Design review of a minibinder against a DUF945 domain-containing protein

The target is a DUF945 domain-containing protein from Methylococcaceae.

Target sequence: MKFALSAVALALFGTFSPISQAQALNLPLQLDYGLIAKLVTNSLYTGAEHTADLWQDGAKCSYLKLANLKINGQAEQIRLTNDVQVQFGTKLGGQCVTVLKWQGVLETLQKPTLNADHSVLSLPVTQATAYDQQGHQVNISQLQDLLKRVVEPKLAGLSIDLNRLHGDMERNVSTWLPKTEAAQLSQWLNTLTINSAAANDQGIALQLGLDAPASTPAQAPSLALTASEQKQWQVIWKQWQGLLAKAINGLGKDQQNQALQTTLTAMLHESNTAFQAGLTAKNTTDNDPVREFFSHSWTTLTPQLKAFSQDLPGLEGFNYLGAIAATDVLYELDTKAAPLGITLSSDGLRKLARLLIAGKQQRT

Starting binder sequence: DDDEEEELERFLDRLLDSGDSSSAILVVIAFFFSLMGFFVRGSNSNSYSSASFFFRFLRFFIELVFLFSKSRRRR

Computed backbone of the complex, before any changes:
Amino acid sequence: MKFALSAVALALFGTFSPISQAQALNLPLQLDYGLIAKLVTNSLYTGAEHTADLWQDGAKCSYLKLANLKINGQAEQIRLTNDVQVQFGTKLGGQCVTVLKWQGVLETLQKPTLNADHSVLSLPVTQATAYDQQGHQVNISQLQDLLKRVVEPKLAGLSIDLNRLHGDMERNVSTWLPKTEAAQLSQWLNTLTINSAAANDQGIALQLGLDAPASTPAQAPSLALTASEQKQWQVIWKQWQGLLAKAINGLGKDQQNQALQTTLTAMLHESNTAFQAGLTAKNTTDNDPVREFFSHSWTTLTPQLKAFSQDLPGLEGFNYLGAIAATDVLYELDTKAAPLGITLSSDGLRKLARLLIAGKQQRT
Amino acid sequence: DDDEEEELERFLDRLLDSGDSSSAILVVIAFFFSLMGFFVRGSNSNSYSSASFFFRFLRFFIELVFLFSKSRRRR
Repeated sequence: MKFALSAVALALFGTFSPISQAQALNLPLQLDYGLIAKLVTNSLYTGAEHTADLWQDGAKCSYLKLANLKINGQAEQIRLTNDVQVQFGTKLGGQCVTVLKWQGVLETLQKPTLNADHSVLSLPVTQATAYDQQGHQVNISQLQDLLKRVVEPKLAGLSIDLNRLHGDMERNVSTWLPKTEAAQLSQWLNTLTINSAAANDQGIALQLGLDAPASTPAQAPSLALTASEQKQWQVIWKQWQGLLAKAINGLGKDQQNQALQTTLTAMLHESNTAFQAGLTAKNTTDNDPVREFFSHSWTTLTPQLKAFSQDLPGLEGFNYLGAIAATDVLYELDTKAAPLGITLSSDGLRKLARLLIAGKQQRT
Repeated sequence: DDDEEEELERFLDRLLDSGDSSSAILVVIAFFFSLMGFFVRGSNSNSYSSASFFFRFLRFFIELVFLFSKSRRRR
């Protein structure tokens, strides 16, 4: 969860000027159960056999382990199911004597819950039920005591803390941003809140609150690029095309990536046409080719990335799901904040192109 | 500006030369996602910083996407 929220925060920081504060935005973010399962597995299921080794007594003759986590939604809560193995034993004569050994399935229902100032999202357990191998509920007093005392607090401890996220972001960005930009990011992160959180069939749906800049006064649109500017842009763009084409060609070495390679190749080709139109057209307000390119490309790409990320091991799948979540928030922001003057347009492309051209010319 | 652009190019070359398909996909996605973010910002403001800020932001977003994989070391 920390990476997905960090990516969203950095992406949104890149979309705003220094904030002069006007209006809170409420932005949807969904944390799919696939992402949540990877986070839980990487944080708790660190045992030698990919188990969550949640408890052991002092004599080391008793233990409780969870395995094979599954997560889905149920009645606006999340449901976790685990295979559970518990042993109660005592040490006699230097050896463990087993008093009770039991295996079954643990089901927990957990409700996404915000603290009073909405800075921490936690997953407190509302119900825990143990089942035997035949699916019958069991009530073993020693197991119920462990569930309440040890298991439930550890499962509920999977949380998002915006204050810790803020600290992690400052440490991670301080080497990459100038000090003034880093300070602006820190001030902006202080406005970030989790307005609501609820479980649904696909994941935990969050409503993120943050301050948007005041509406800027109307500005004259950037003029189309001159012939000289177009020539300079083509030099810059061809260089980047080369790097992207190299990356896309590398995908073709693996047959399972051919559909994604085809999609990315088409996207690169379409970007050439769309960006050229956006840089040169006299009027882009009615049918902006840059906005249309990103809308169509992202709609096509997202399901393929989600499918690809489900097969990746470990945190690699989490990185892709985090990037998808961040991009979905930017797309929702463009859709929902356009009346406030926050739009994806060819005007932005023209401004960036001129910025890059000026940067290359500084040396002469 | 020149130093930031050259550092980004060397970073991208190193990343792509690893031969990892995951890295290649992430580079392409991060590039277009960074452009989208900058086009939104440019449409809403004339107060952009220098060209070096764009290159730092682009590299930084790519690094963010790879942070977990880079923090893991082979044993």

Every structure and every change in binding described here is a computed prediction, not a measurement.

Round 1. The binder takes the replacement Glu9→Tyr in its first helix, and computed binding goes up. The glutamate only hydrogen-bonds to target Gln239, whereas the tyrosine lies against target Gln239, Trp240 and Leu243 and hydrogen-bonds to Trp240. An aromatic ring with a polar tip probably suits this patch because it covers nonpolar surface while still offering a hydrogen bond. This variant becomes the incumbent, the design on which further replacements are made.

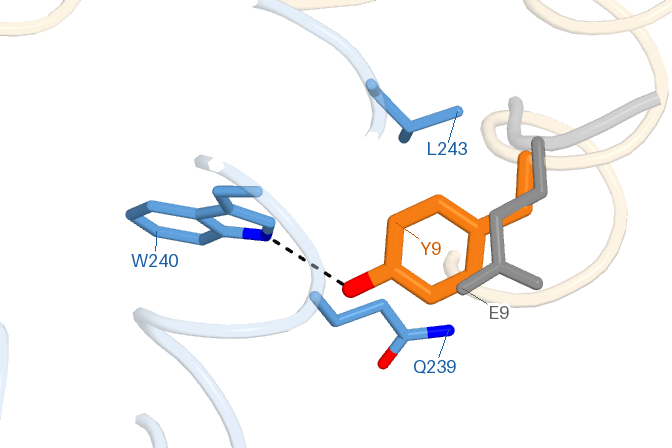
Binder Glu9→Tyr beside target Gln239, Trp240 and Leu243, with the old side chain gray, the new one orange and target residues blue. Only one of the repeated predictions is pictured each time, with dashes for its possible hydrogen bonds; a bond that most other predictions lack is treated as absent in the text.

Round 2. Ser22→Asp, Arg41→Leu, Ser43→Glu and Asn46→Pro together leave predicted affinity about the same. Binder Asp22 adds contact with target Tyr320, and position 41 trades target Gly14 and Thr15 for Ala11. Binder Glu43 forms a salt bridge with target Lys351 but sits near the like charge of Asp347, while the proline gives up a hydrogen bond to that same lysine. Gains and losses may cancel, and the incumbent stays.

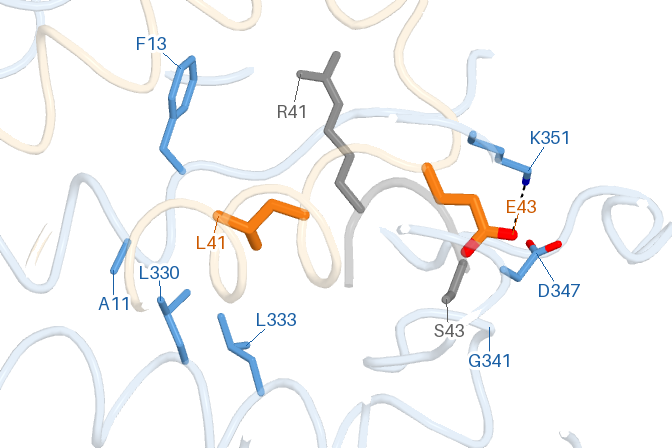
Binder Arg41→Leu and Ser43→Glu, with target residues including Ala11, Asp347 and Lys351.

Round 3. With Glu6→Asn, Ile25→Thr, Ser43→Leu and Asn44→Val, computed binding goes down. Binder Ile25, in the second helix, reaches target Leu251, Leu260, Phe308 and Tyr320; the smaller, more polar threonine keeps only the two aromatics. Poorer filling of this hydrophobic pocket is a plausible cause, although binder positions 43 and 44 also lose hydrogen bonds and no replacement is tested alone. None is kept.

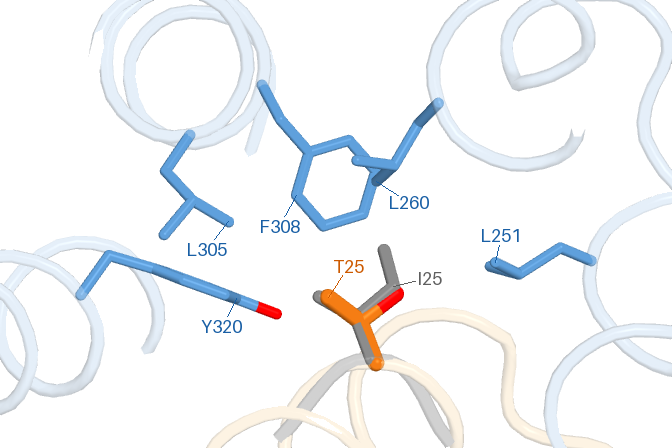
Binder Ile25→Thr among target Leu251, Leu260, Leu305, Phe308 and Tyr320.

Round 4. The combination of Ala24→Leu, Phe33→Ile, Phe53→Asp and Arg75→Gln is predicted to be helpful. In the second helix, binder Leu24 extends beyond target Ala247 to Gly250 and Leu251. Binder Ile33 meets only target Ala323, where the phenylalanine reaches Ala11, Ala326, Thr327 and Leu330. Binder Asp53 brings a like charge near target Glu181, and binder Gln75 has no steady partner. The added hydrophobic cover at position 24 looks the likeliest benefit, but the credit cannot be divided. All four carry forward.

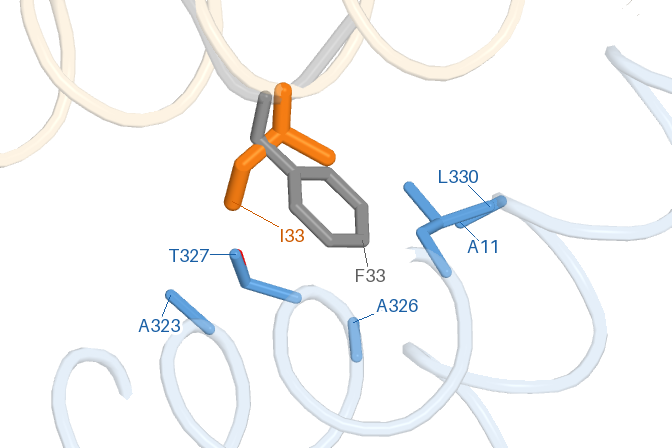
Binder Phe33→Ile with target Ala11, Ala323, Ala326, Thr327 and Leu330.

Round 5. Leu35→Val, Phe39→Ser and Arg72→Tyr come next, and predicted affinity is higher. Binder Ser39 gives up most of the phenylalanine's hydrophobic contacts but forms a backbone-to-backbone hydrogen bond with target Ser345. Binder Val35 keeps target Phe275 and takes over contact with Phe294 and Leu352, so the smaller pair may let the second helix settle closer. In the binder's tail, Tyr72 removes a positive charge near target Lys2, which could also contribute. All three enter the incumbent.

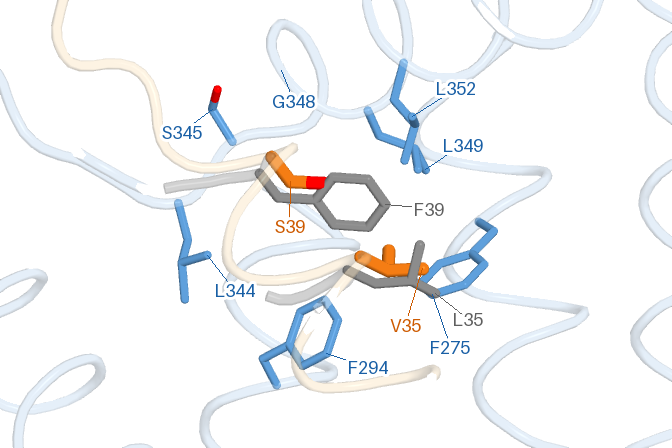
Binder Phe39→Ser and Leu35→Val, with target residues including Phe275, Phe294, Ser345 and Leu352.

Round 6. Pairing Val27→Gly with Phe57→Tyr is predicted to be harmful. Binder Tyr57 gains a hydrogen bond to the backbone of target Gly14, while position 27 loses a glancing contact with target Leu244. The binder also shifts, and its Leu8 and Leu12 leave target Trp240. Glycine may destabilize the second helix, though its effect cannot be separated from the tyrosine's. The pair is dropped.

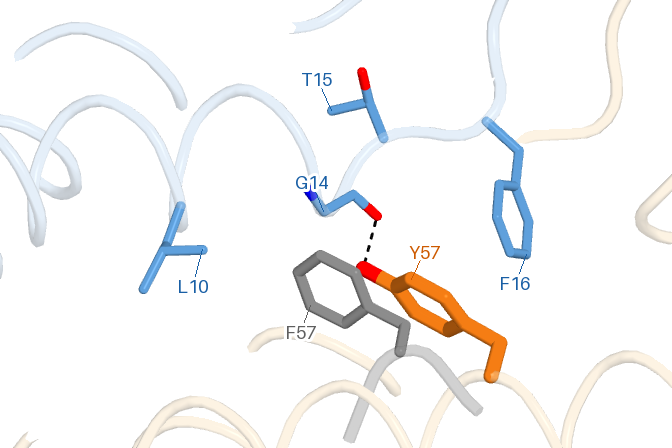
Binder Phe57→Tyr near target Leu10, Gly14, Thr15 and Phe16.

Round 7. Glu5→Val is tried alone, and predicted affinity is lower. From the binder's first helix, the glutamate forms salt bridges with target Lys360 and Arg363. Valine still touches the arginine but can pair with neither charge, which suggests that this basic patch favors an acidic partner. Glu5 stays.

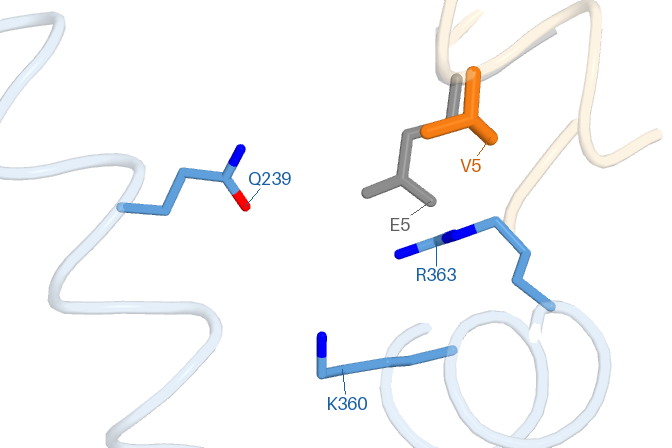
Binder Glu5→Val with target Gln239, Lys360 and Arg363.

Round 8. After Ser21→Trp, Val28→Met, Phe32→Ile and Tyr48→Thr, computed binding goes down sharply. The variant cannot be placed reliably on the target, so only the old contacts offer clues. Binder Phe32 fills a pocket that includes target Leu244, Met267, Phe275, Phe293 and Phe294; binder Val28 meets target Leu244, Ile248 and Leu264; and binder Ser21 hydrogen-bonds to target Asn257. Removing the buried ring while enlarging positions 21 and 28 may spoil the helix's fit. The incumbent is unchanged.

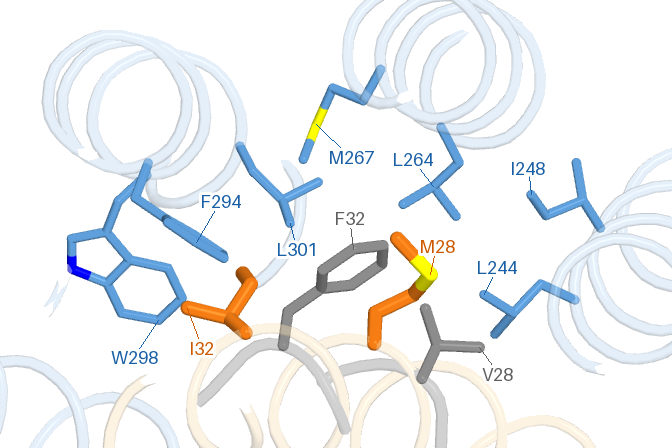
Binder Phe32→Ile and Val28→Met, with target residues including Leu244, Ile248, Met267 and Phe294.

Round 9. Ser69→Ala is predicted to be harmless, with no real gain. The serine, in the binder's tail, only grazes target Asn319, and alanine brushes Leu315 and Asn319 just as lightly. The hydroxyl appears to matter little at this edge of the interface. The incumbent keeps its serine.

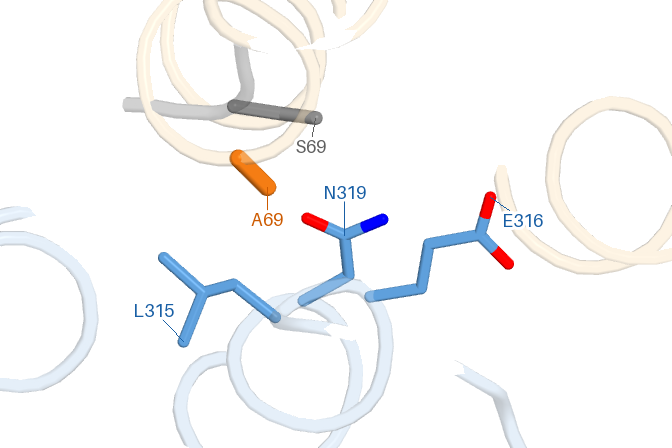
Binder Ser69→Ala near target Leu315, Glu316 and Asn319.

Round 10. Gly42→Leu arrives with Ser71→Lys, and computed binding goes up. Near the end of the second helix, the glycine offers just a backbone hydrogen bond to target Thr216, while leucine rests against target Lys351 and Leu352. Binder Ser43 and Asn44 also gain hydrogen bonds to the target backbone at Gly348 and Ile342, respectively. Position 71 has no lasting contact before or after, so the leucine's nonpolar surface and helical preference are the likelier, though unproven, explanation. Both are adopted.

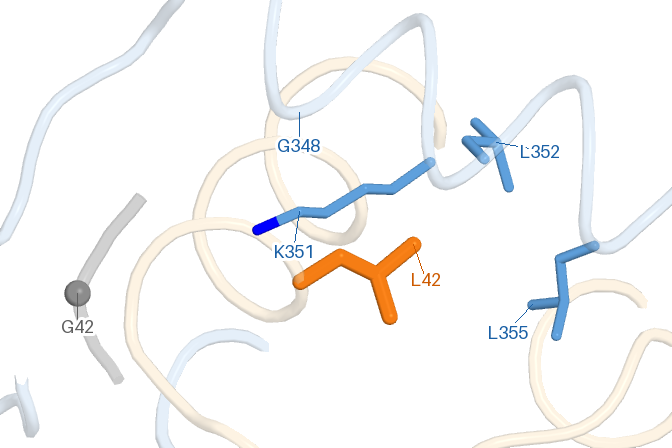
Binder Gly42→Leu with target Gly348, Lys351, Leu352 and Leu355, the old binder superimposed on the new pose.

Round 11. Leu24→Phe and Leu26→Ile leave computed binding essentially level. Binder Phe24 touches target Ala247, Gly250 and Leu251 just as leucine does, so the larger ring seems to find nothing more to cover. Binder position 26 loses its backbone hydrogen bond to target Tyr320 without evident cost. Neither replacement is retained.

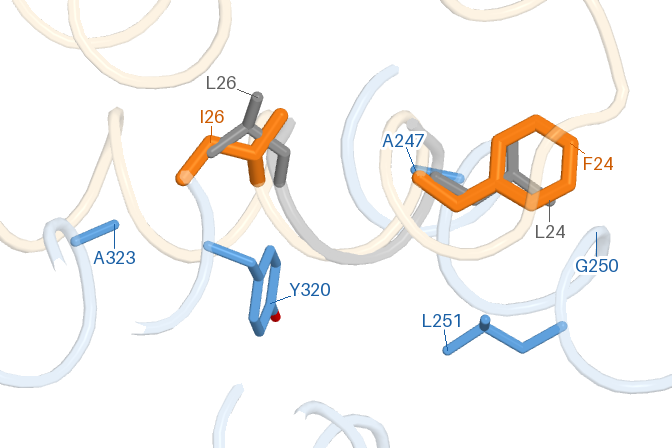
Binder Leu24→Phe and Leu26→Ile with target Ala247, Gly250, Leu251, Tyr320 and Ala323.

Round 12. With Val28→Ala, Phe31→Lys and Ala51→Leu, predicted affinity is far lower, and no dependable bound arrangement emerges. In the incumbent, binder Phe31 nestles against target Trp237, Trp240 and Leu244, binder Val28 against target Leu244 and Ile248, and binder Ala51 against target Leu356. Putting a charge in the ring's hydrophobic seat is probably costly, and shrinking position 28 could leave a gap beside it. The leucine's share is unknown, and all three are discarded.

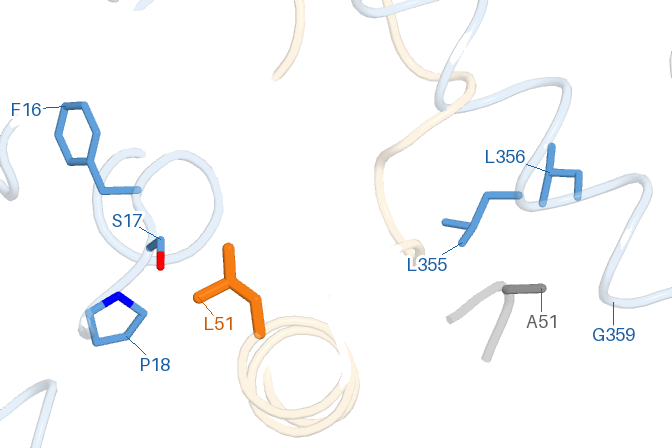
Binder Ala51→Leu near target residues including Leu355, Leu356 and Gly359, the variant superimposed on the earlier design's pose.

Round 13. Leu16→Val, Ser43→Glu and Leu64→Phe are predicted to be harmless as a group, but no improvement. Binder Val16 preserves contact with target Lys246 and Ala247, and binder Phe64 reaches target Ser6 and Met169 as well as Leu10. Binder Glu43 exchanges a hydrogen bond to target Gly348 for one to Ser345 and again lies near Asp347, whose repulsion may offset any gain. The incumbent stands.

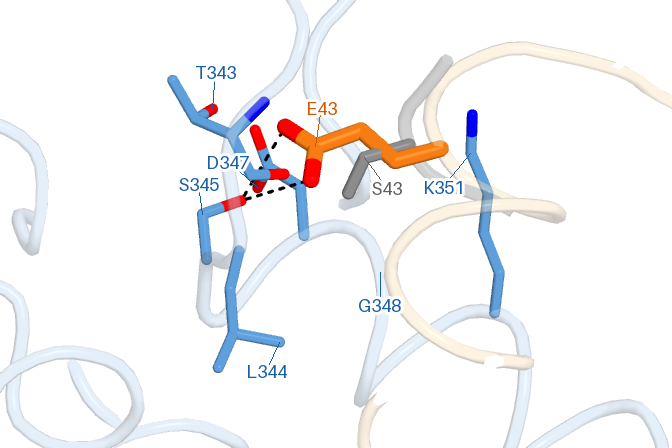
Binder Ser43→Glu, with target residues including Ser345, Asp347, Gly348 and Lys351.

Round 14. Leu26→Tyr on its own is predicted to be harmful. The new ring leans on target Tyr320 in place of a backbone hydrogen bond, but that bond also disappears in round 11, so its loss is a poor explanation. Binder Ser21 loses touch with target Phe308, and binder Asn44 loses its hydrogen bond to target Ile342. The bulky ring may therefore disturb both ends of the second helix. Leu26 remains.

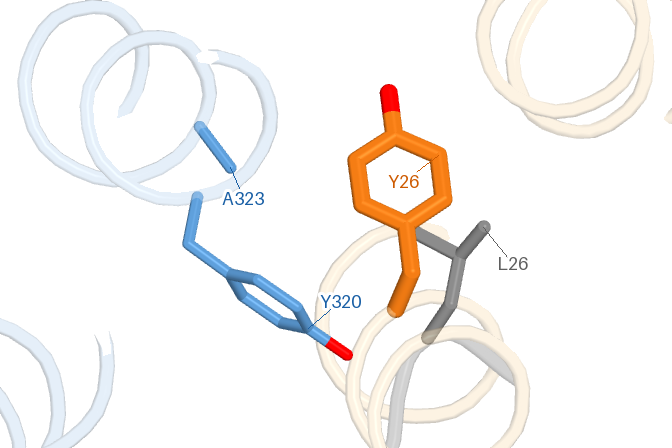
Binder Leu26→Tyr beside target Tyr320 and Ala323.

Round 15. Ser22→His, Leu26→Gln, Ala51→Met and Leu58→Tyr produce no clear change in predicted affinity. Binder His22 still hydrogen-bonds to target Glu316 and Tyr320, while binder Gln26 only skims the surface. In the third helix, Met51 adds contact with target Gly359, and Tyr58 stays against target Trp240. Room for methionine at position 51 hints that the trouble in round 12 lies at positions 28 and 31. The set is not carried forward.

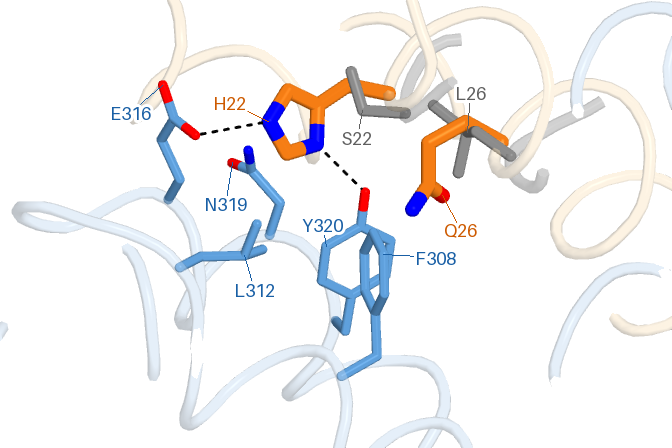
Binder Ser22→His and Leu26→Gln with target Phe308, Leu312, Glu316, Asn319 and Tyr320.

Round 16. Glu5→Trp, Phe31→Glu and Ile33→Met are combined, and computed binding goes down steeply, leaving no trustworthy model of the complex. The replacements remove the acid that pairs with target Lys360 and Arg363, alter the side chain facing target Thr327, and again put a charge at binder position 31. Large predicted losses with either charge suggest that this position needs to be hydrophobic, although neither is tested alone. The incumbent holds.

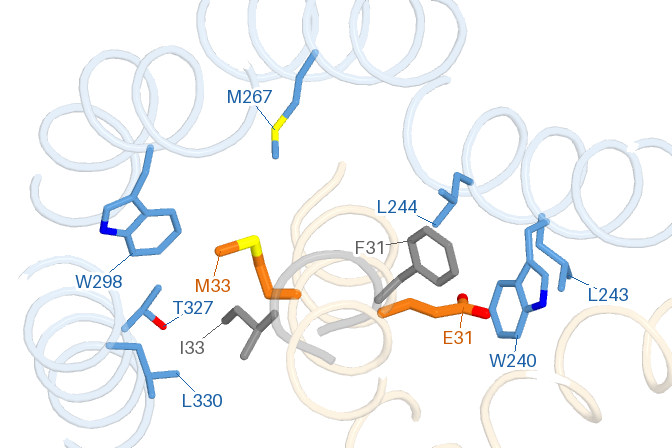
Binder Ile33→Met and Phe31→Glu near target residues including Trp240, Leu244 and Thr327, the variant superimposed on the earlier design's pose.

The best design overall is the incumbent from round 10, whose predicted affinity is far higher than the starting binder's and whose interface is modelled with confidence. It carries Glu9→Tyr, Ala24→Leu, Phe33→Ile, Leu35→Val, Phe39→Ser, Gly42→Leu, Phe53→Asp, Ser71→Lys, Arg72→Tyr and Arg75→Gln.

Final binder sequence: DDDEEEELYRFLDRLLDSGDSSSLILVVIAFFISVMGFSVRLSNSNSYSSASDFFRFLRFFIELVFLFSKKYRRQ

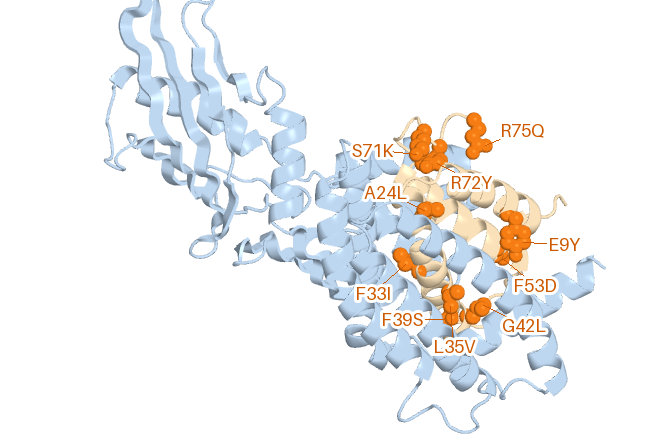
The whole final complex, with the target pale blue, the binder pale orange and side chains that differ from the start as orange spheres.

The predictions favor a binder whose second helix presents a closely fitted hydrophobic face. Binder Phe31 sits by target Trp237 and Trp240, and binder Phe32 among target Phe275, Phe293 and Phe294, supported by the binder's aliphatic Ile25, Val28 and Met36. Leucines at binder positions 24 and 42 extend this face, while the smaller Val35 and Ser39 are favored as a pair. These preferences rest on modelled contacts and grouped replacements, so individual contributions remain uncertain. The third helix adds nonpolar contacts, including those of binder Phe54 and Phe60, which are never varied.

The most direct evidence concerns the first helix, where the predictions favor tyrosine at position 9, against target Gln239, Trp240 and Leu243, and an acid at position 5, facing target Lys360 and Arg363. They show no clear reward for variants with phenylalanine in place of binder Leu24 or with glutamate at 43. They argue against losing the acid at 5 or placing tyrosine at 26 and, less directly, against a charge at 31, losing the ring at 32, resizing 28, a small polar residue at 25 or glycine at 27.